Minibinder design against an Ancylostoma SCP-like protein

Sequence of the target, an SCP-like protein from Ancylostoma (possibly one domain of it): MTDEMEKTAENMHNYYRRLIATGWAEDPKSIYAPRASKMNYVKFDCDNLAAPMKAAINKCQVPAEAPGQNVHVVGTWDISRQAALEEAITAWYEGLEKGGGLGEDNTYSAEVEANKMLKQYATLANDEVSAVGCAVKTCQAQGNTIVACKYDVQPFLDDPIYTVGKPCSECSKNTNNKQCEADSLKALCVA

Sequence of the starting minibinder: MKLSKEEVKKVIEIEENNKTSTKDTEEEKKLLIKYREVFKEKGFKKEDLFKIKSEEEFLKILQ

Predicted complex (target, then binder):
């Protein structure tokens, strides 16, 4: 992963998390997903999160499903690592709409965990996540490209995926990120 | 479809960091849905959300 790719992973996660937190995520069950009251800003973590993902994919094996990670396989090796990373993060976010939606309840239920698309969305959208690390491997012999991201927190059965409410209204309840960002949407909690 | 001037002002109040309550009312939820549908109907994309800086810009877009 280059510095540019690390910035892409961080910026795209925060872009989608801002859309979620402000109620712009489309949901077939509720028209739009509910707003989030304490959605964390996400920072890229090379040593604790990216390095394990790099090790897991460096031999072109697709990692086994595990809590607190997302894996995306692009069906071609002939794609840039940057474009594969962008496709992966977009696909995980789109898992809400394409996976059939969550509705207003916004619960990480057994049904959600059993639905790959909803599970991938829920992993990205978890408001307690504050760090992400990613790796990308071009696998010419296998004809694919593997993208894997690991998160510092995993969703748990029957917990809310995120706390519902007005953006930033409950940042003070986070462990570390107790302030609202100064960004134009004022959607994410920061230190 | 369009928002009235009063509806635009209400959207801005809901979107600003005015934290007397942490939850959206049913009325606020309905207005936000209308706002998002008008925004999309006028051809604006979600990326354009980051470009809106003032009440005047909101009025121009949503009326």
């Amino acid at each position: 992963m280059t510095d540019e790719m690390e910035k892409t992973a961080e910026n795209m996660h925060n872009y989608y998390r801002r859309l979620i937190a402000t109620g712009w995520a489309e949901d077939p069950k509720s028209i739009y997903a509910p707003r989030a009251s304490k959605m964390n800003y996400v920072k890229f973590d090379c040593d604790n999160l990216a390095a394990p993902m790099k090790a897991a994919i460096n031999k072109c094996q697709v990692p086994a499903e595990a809590p607190g990670q997302n894996v995306h396989v692009v069906g071609t090796w002939d794609i840039s690592r940057q474009a594969a990373l962008e496709e992966a993060i977009t696909a995980w976010y789109e898992g809400l709409e394409k996976g059939g939606g969550l509705g207003e309840d916004n619960t990480y239920s057994a049904e959600v965990e059993a639905n790959k698309m909803l599970k991938q969305y829920a992993t990205l959208a978890n408001d307690e996540v504050s760090a992400v690390g990613c790796a990308v491997k071009t696998c010419q012999a296998q004809g694919n490209t593997i993208v894997a991201c690991k998160y510092d927190v995993q969703p748990f059965l029957d917990d809310p995926i995120y706390t519902v409410g007005k953006p930033c209204s409950e940042c003070s309840k986070n462990t570390n990120n107790k302030q609202c960002e100064a960004d134009s949407l004022k959607a994410l909690c920061v230190a | 479809m369009k928002l009235s001037k009063e509806e635009v002002k209400k959207v801005i109040e809901i979107e600003e960091n005015n934290k007397t309550s942490t939850k959206d009312t049913e009325e606020e939820k309905k207005l936000l849905i209308k706002y998002r549908e008008v925004f999309k109907e006028k051809g604006f994309k979600k990326e354009d959300l980051f470009k809106i800086k003032s009440e005047e810009e909101f009025l121009k877009i949503l009326q």

All structures and mutation effects here came from comparing computed models of the complex, and none was measured.

Round 1. K19R/L32A was predicted to be damaging relative to the starting design, which remained the parent. Binder Lys19, in a loop, had no stable contact. Arginine there packed on target Lys166 but put its positive charge close to both that lysine and target Arg35. In helix 2, Leu32 had packed on target Arg35, which alanine no longer did, and the binder's Lys23 lost a hydrogen bond to the backbone of target Val164. Repulsion, lost packing or both could have been responsible.

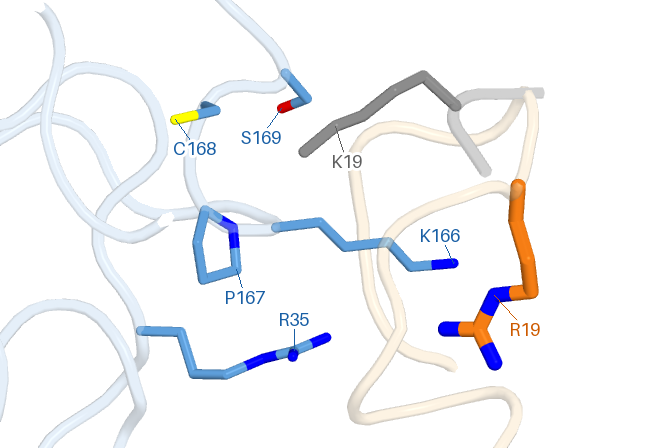
K19R near target Arg35, Lys166 and Ser169, with the old side chain in gray, the new one in orange and target residues in blue. Only one of the repeated predictions is pictured each time, with dashes for its possible hydrogen bonds; the text follows the consensus of the predictions, so the two can differ.

Round 2. R36E was predicted to be severely damaging. Arg36, in binder helix 2, had hydrogen-bonded to the backbone of target Thr22 and Gly23 and packed on Gly23, Trp24 and Tyr32. With glutamate, the binder had no reliable placement. A negative charge might have seemed suited to the nearby target Arg35, but glutamate is shorter and cannot donate hydrogen bonds to backbone carbonyls, which probably mattered more.

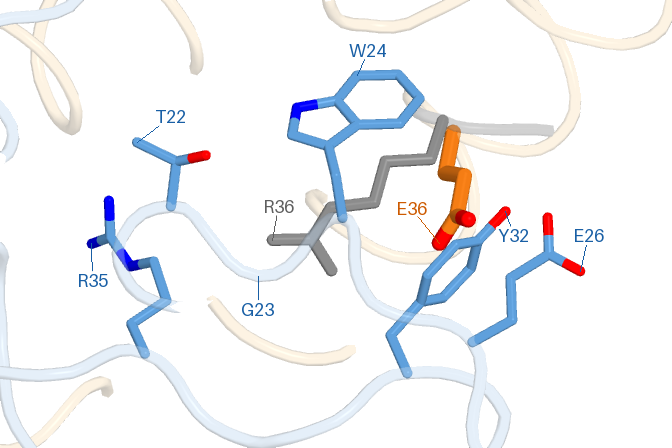
R36E laid onto the parent's pose, with target Thr22, Gly23, Trp24, Tyr32 and Arg35.

Round 3. R36Q was predicted to be damaging. Glutamine kept the hydrogen bond to the backbone of target Gly23 and the packing on Trp24 and Tyr32, but gave up the bond to Thr22 and the packing on Gly23. This suggested that arginine's reach and multiple donors were worth more than relief from the like charge of target Arg35.

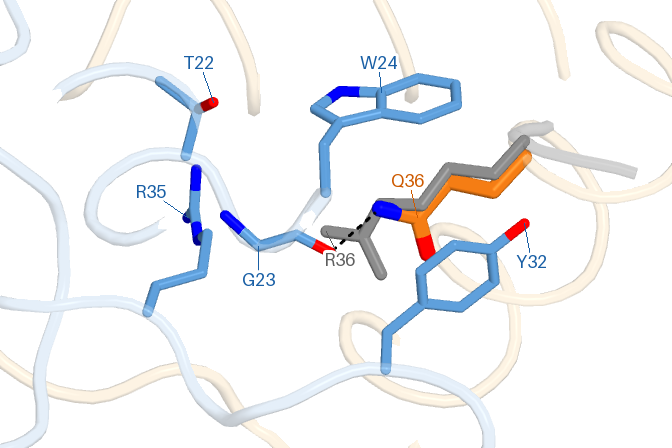
R36Q beside target Thr22, Gly23, Trp24 and Tyr32.

Round 4. The prediction for I14F was that it was severely damaging. Ile14, in binder helix 1, had only grazed target Arg35, yet the variant could not be positioned with confidence. So faint a contact did not explain the result, although a bulky ring may have disturbed the binder's own helix packing.

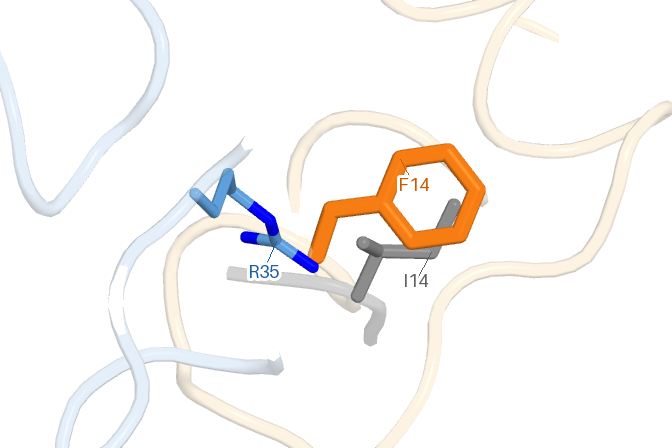
I14F and target Arg35.

Round 5. T20S/E47A was predicted to be advantageous and became the parent. In the binder loop, Thr20 had lacked a lasting contact, whereas Ser20 made a backbone hydrogen bond to target Ser169. In helix 3, Glu47 had hydrogen-bonded to and packed on target Tyr15, which alanine only brushed. Binder Asp24 gained a salt bridge with target Lys166, while binder Thr22 lost its hold on target Lys166, Ser169 and Glu170. The loop seemed to have settled differently, but neither mutation could be credited alone.

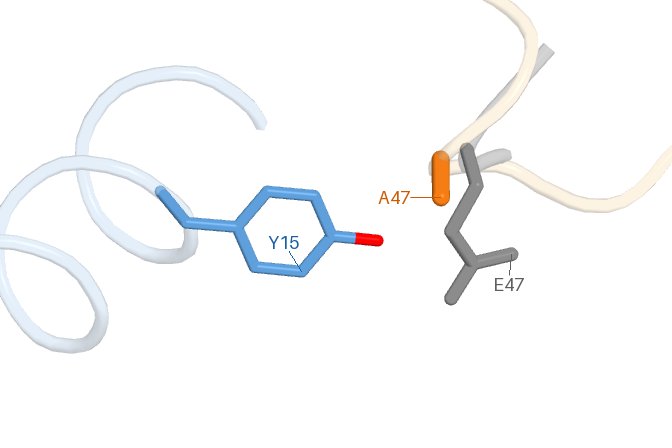
E47A next to target Tyr15.

Round 6. Together, I14L/N18D/R36K/L49M were predicted to be damaging. Binder Leu14 gained a backbone hydrogen bond to target Arg35, and Asp18, like the asparagine before it, made only marginal contact. Lys36 preserved arginine's hydrogen bonds but no longer packed on target Gly23. Met49 stayed on target Trp24 but lost Leu49's contact with target Leu185. The salt bridge from binder Asp24 to target Lys166 also disappeared. Thinner packing may have outweighed the gains, though no mutation was isolated.

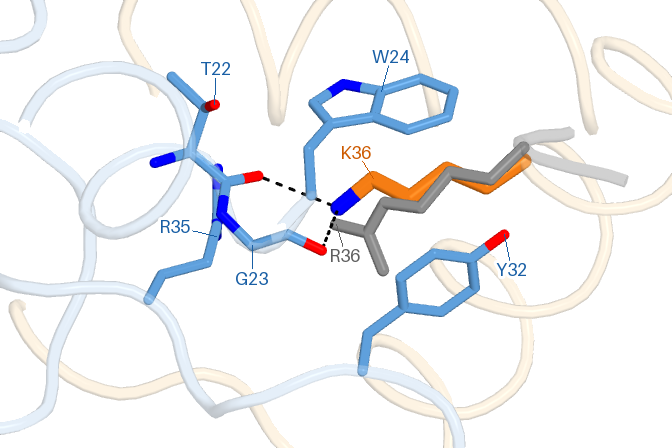
R36K with target Thr22, Gly23, Trp24 and Tyr32.

Round 7. T22K was predicted to be advantageous and was carried into the parent. Both threonine and lysine at this binder loop position lay at the fringe of target Lys166. The variant also lost the salt bridge from binder Asp24 to target Lys166 and the hydrogen bond from binder Lys40 to target Tyr32. The contacts therefore did not account for the improvement.

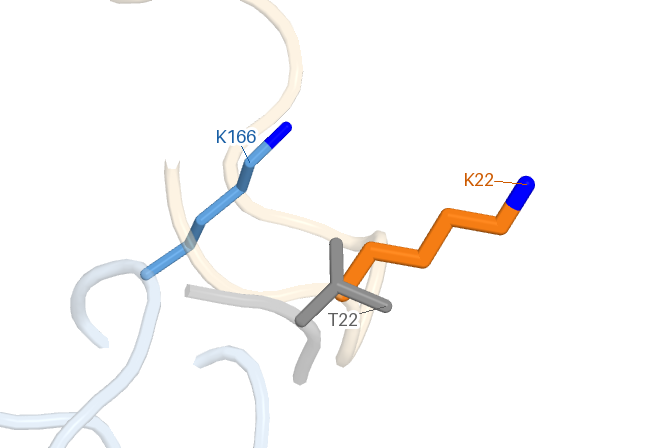
T22K near target Lys166.

Round 8. I33R/R36Q/F39L/I52V was predicted to be severely damaging, and no dependable binding arrangement emerged. In the parent's helix 2, Ile33 had packed on target Ile31 and Tyr32, Arg36 had bonded to the target backbone, and Phe39 had rested on target Trp24. Binder Ile52 had only skimmed target Ser184. R36Q had already been damaging alone, and adding a charge at one hydrophobic contact while shrinking another plausibly compounded the harm.

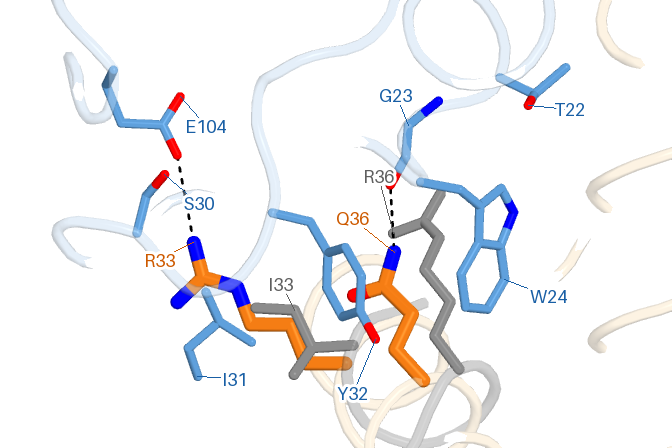
R36Q and I33R with target Gly23, Trp24, Ile31 and Tyr32.

Round 9. S20G/K29M/R36K/F50L was predicted to be severely damaging. The parent's Ser20 had made a backbone hydrogen bond to target Ser169, its Lys29 a salt bridge with target Glu104, and its Phe50 packing contacts with target Tyr15, Arg18 and Leu185. The variant's position on the target was uncertain. Methionine cannot form that salt bridge, leucine offers less surface than phenylalanine, and glycine loosens a loop. Any of these, or the replacement of binder Arg36, could have contributed.

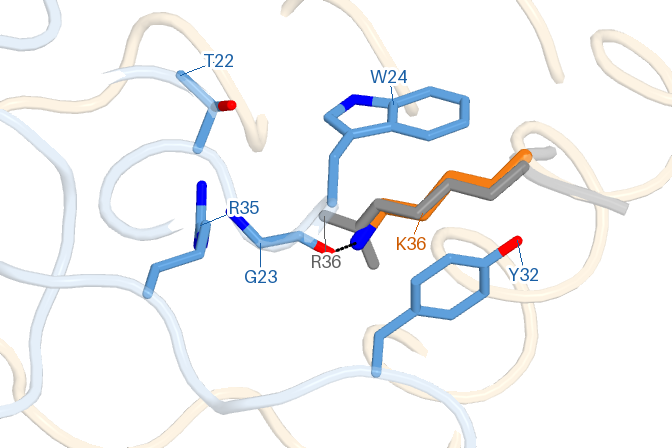
R36K with target Thr22, Gly23, Trp24, Tyr32 and Arg35.

Round 10. K29Y on its own was predicted to be severely damaging. Lys29, in binder helix 2, had paired with target Glu104, and with tyrosine the model found no convincing complex. Losing the positive charge was a likely cause, consistent with the set containing K29M, although the ring's bulk could also have interfered.

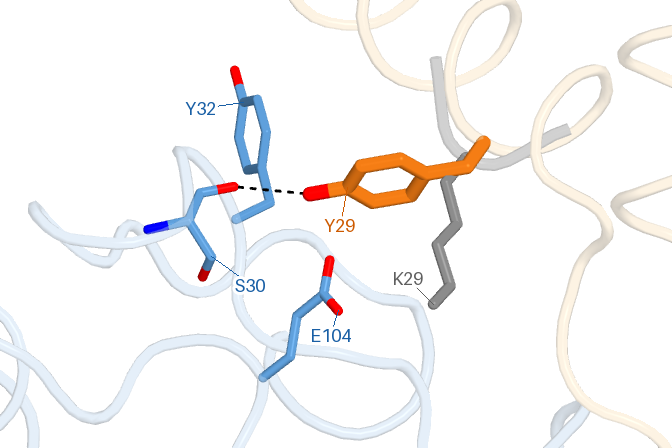
K29Y near target Ser30, Tyr32 and Glu104.

Round 11. F58W was predicted to be damaging. Neither ring at this position in binder helix 4 made steady contact with the target. Elsewhere, binder Glu28 gained a salt bridge with target Lys166, and binder Tyr35 and Lys40 gained contacts with target Trp24, while binder Lys46 stopped packing on target Glu26. These shifts did not explain the decline, and any effect was presumably indirect.

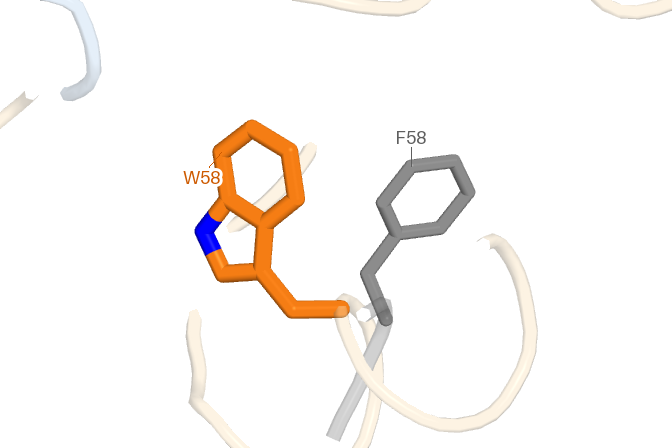
F58W, with no target residue close enough to be drawn.

Round 12. The combination D24E/K29D/E37N/A47V was predicted to be severely damaging and left the binder without a trustworthy pose. In the parent, Asp24 had formed a salt bridge with target Arg35, Glu37 had hydrogen-bonded to target Tyr32, and Ala47 had lightly touched target Tyr15. K29D put a negative charge in place of the partner of target Glu104, making repulsion a reasonable suspect. The altered side-chain sizes at the other positions may have added to it.

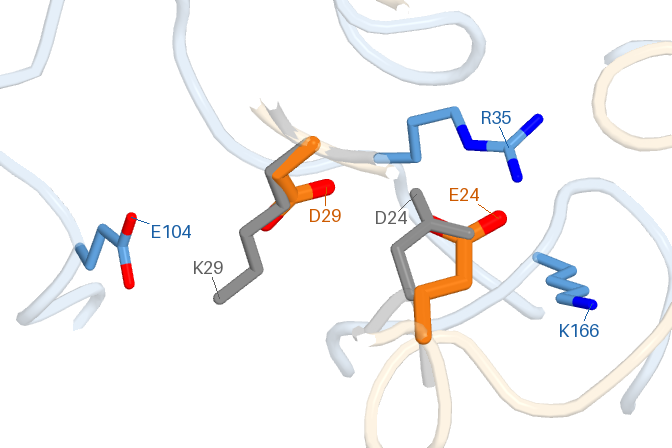
D24E and K29D laid onto the parent's pose, with target Arg35, Glu104 and Lys166.

Round 13. E15A/K19T/E26D/F39W was predicted to be severely damaging. Binder Ala15 grazed target Arg35 as glutamate had, Thr19 lost lysine's faint contact with target Ser169, and binder position 26 still had no stable partner. Trp39 packed on target Trp24, as Phe39 had, and binder Lys46 stopped packing on target Glu26. Such small differences did not account for so large a drop.

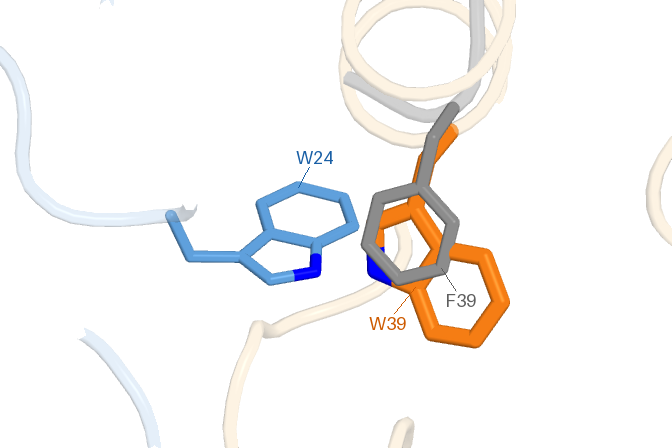
F39W against target Trp24.

Round 14. E37D/L49F was predicted to be severely damaging, with no credible placement of the binder. Its Glu37 had hydrogen-bonded to target Tyr32, and its Leu49, in helix 3, had packed on target Trp24 and Leu185. Aspartate may have been too short to reach the tyrosine, or phenylalanine too large for the space leucine filled. The pair did not distinguish these possibilities.

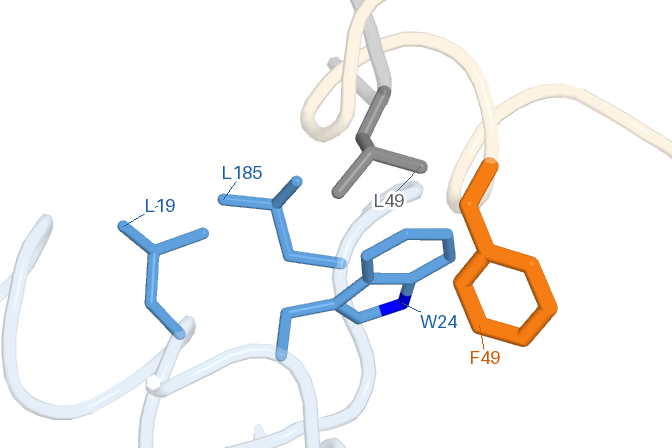
L49F with target Leu19, Trp24 and Leu185.

Round 15. E15L/F44Y/F58W/Q63M was predicted to be advantageous and became the parent. In binder helix 1, Glu15 had been at the edge of target Arg35, whereas Leu15 packed on target Leu185. In the adjoining binder loop, Asn17 gained packing on target Lys166, and Asn18 on target Cys168 and Lys186. Binder positions 44, 58 and 63 had no steady target contact before or after. The new hydrophobic pairing was an appealing explanation, but E15L was never tested alone. F58W, damaging by itself earlier, was carried along with the rest.

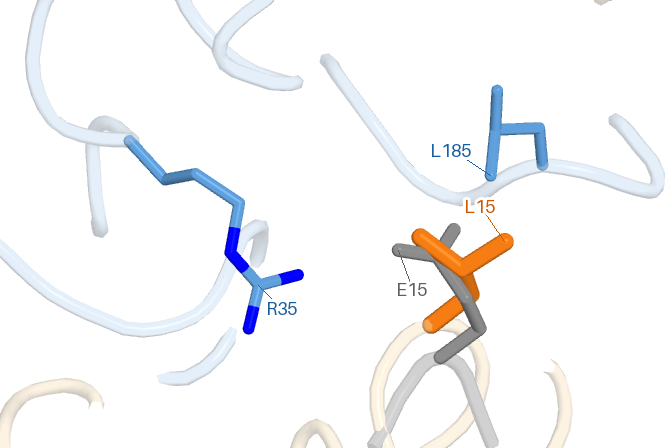
E15L with target Arg35 and Leu185.

Round 16. K22R/D24N/K29R/Y35F was predicted to be severely damaging, and the complex could not be modelled reliably. The parent's Lys22 had only brushed target Lys166, but its Asp24 had formed salt bridges with target Arg35 and Lys166, which neutral asparagine cannot do. Phenylalanine lacks the hydroxyl with which binder Tyr35 probably hydrogen-bonded to target Trp24. Arg29 kept the charge that had faced target Glu104, though in a different shape. Even these conservative changes could thus have removed needed chemistry.

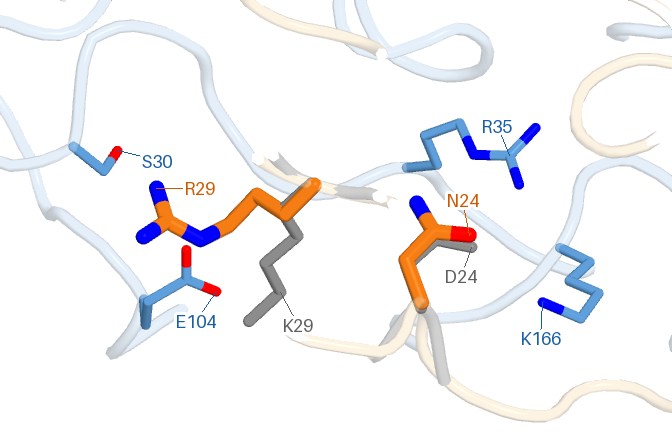
D24N and K29R laid onto the parent's pose, with target Arg35, Glu104 and Lys166.

Round 17. I52P was predicted to be damaging, so the parent was kept. Ile52, in a binder loop, had made a backbone hydrogen bond to target Ser184, whereas proline only packed against it. Binder Leu15 also came off target Leu185, binder Asn18 left target Cys168, and binder Tyr35 lost its hydrogen bond to target Trp24. Proline has no backbone NH and restricts the chain, which may explain both the local loss and the wider shift.

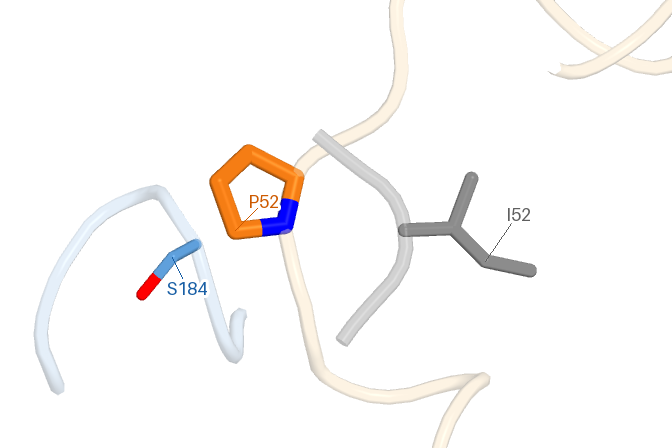
I52P beside target Ser184.

The best design was that of round 15, carrying E15L/T20S/T22K/F44Y/E47A/F58W/Q63M. It was predicted to be far better than the start and had a confidently modelled interface.

Final sequence: MKLSKEEVKKVIEILENNKSSKKDTEEEKKLLIKYREVFKEKGYKKADLFKIKSEEEWLKILM

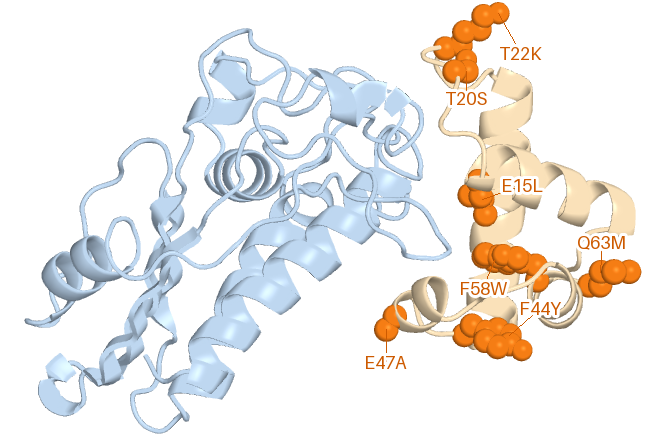
The final complex, with the target in pale blue, the binder in pale orange and the side chains that differ from the start as orange spheres.

Overall, the predictions favored a binder that surrounded target Trp24 using Tyr35, Arg36, Phe39, Lys40, Lys46 and Leu49. Position 36 was best served by arginine, a long donor able to reach the backbone of target Thr22 and Gly23. The binder also presented hydrophobic side chains at Ile33 for target Ile31 and Tyr32, and at Leu15, Leu49 and Phe50 for target Leu185. Binder Glu37 hydrogen-bonded to target Tyr32, and small Ala47 sufficed beside target Tyr15.

The favored charges complemented the target: binder Lys29 faced Glu104, binder Lys40 and Lys46 faced Glu26, and binder Asp24 and Glu28 faced Lys166, with Asp24 also reaching Arg35. Single mutations argued against glutamate or glutamine at binder position 36, tyrosine at 29, phenylalanine at 14 and proline at 52. With less certainty, because the mutations came in sets, the predictions also disfavored arginine at 19, a neutral residue at 24 and resizing the hydrophobic side chains at 32, 39, 49 and 50.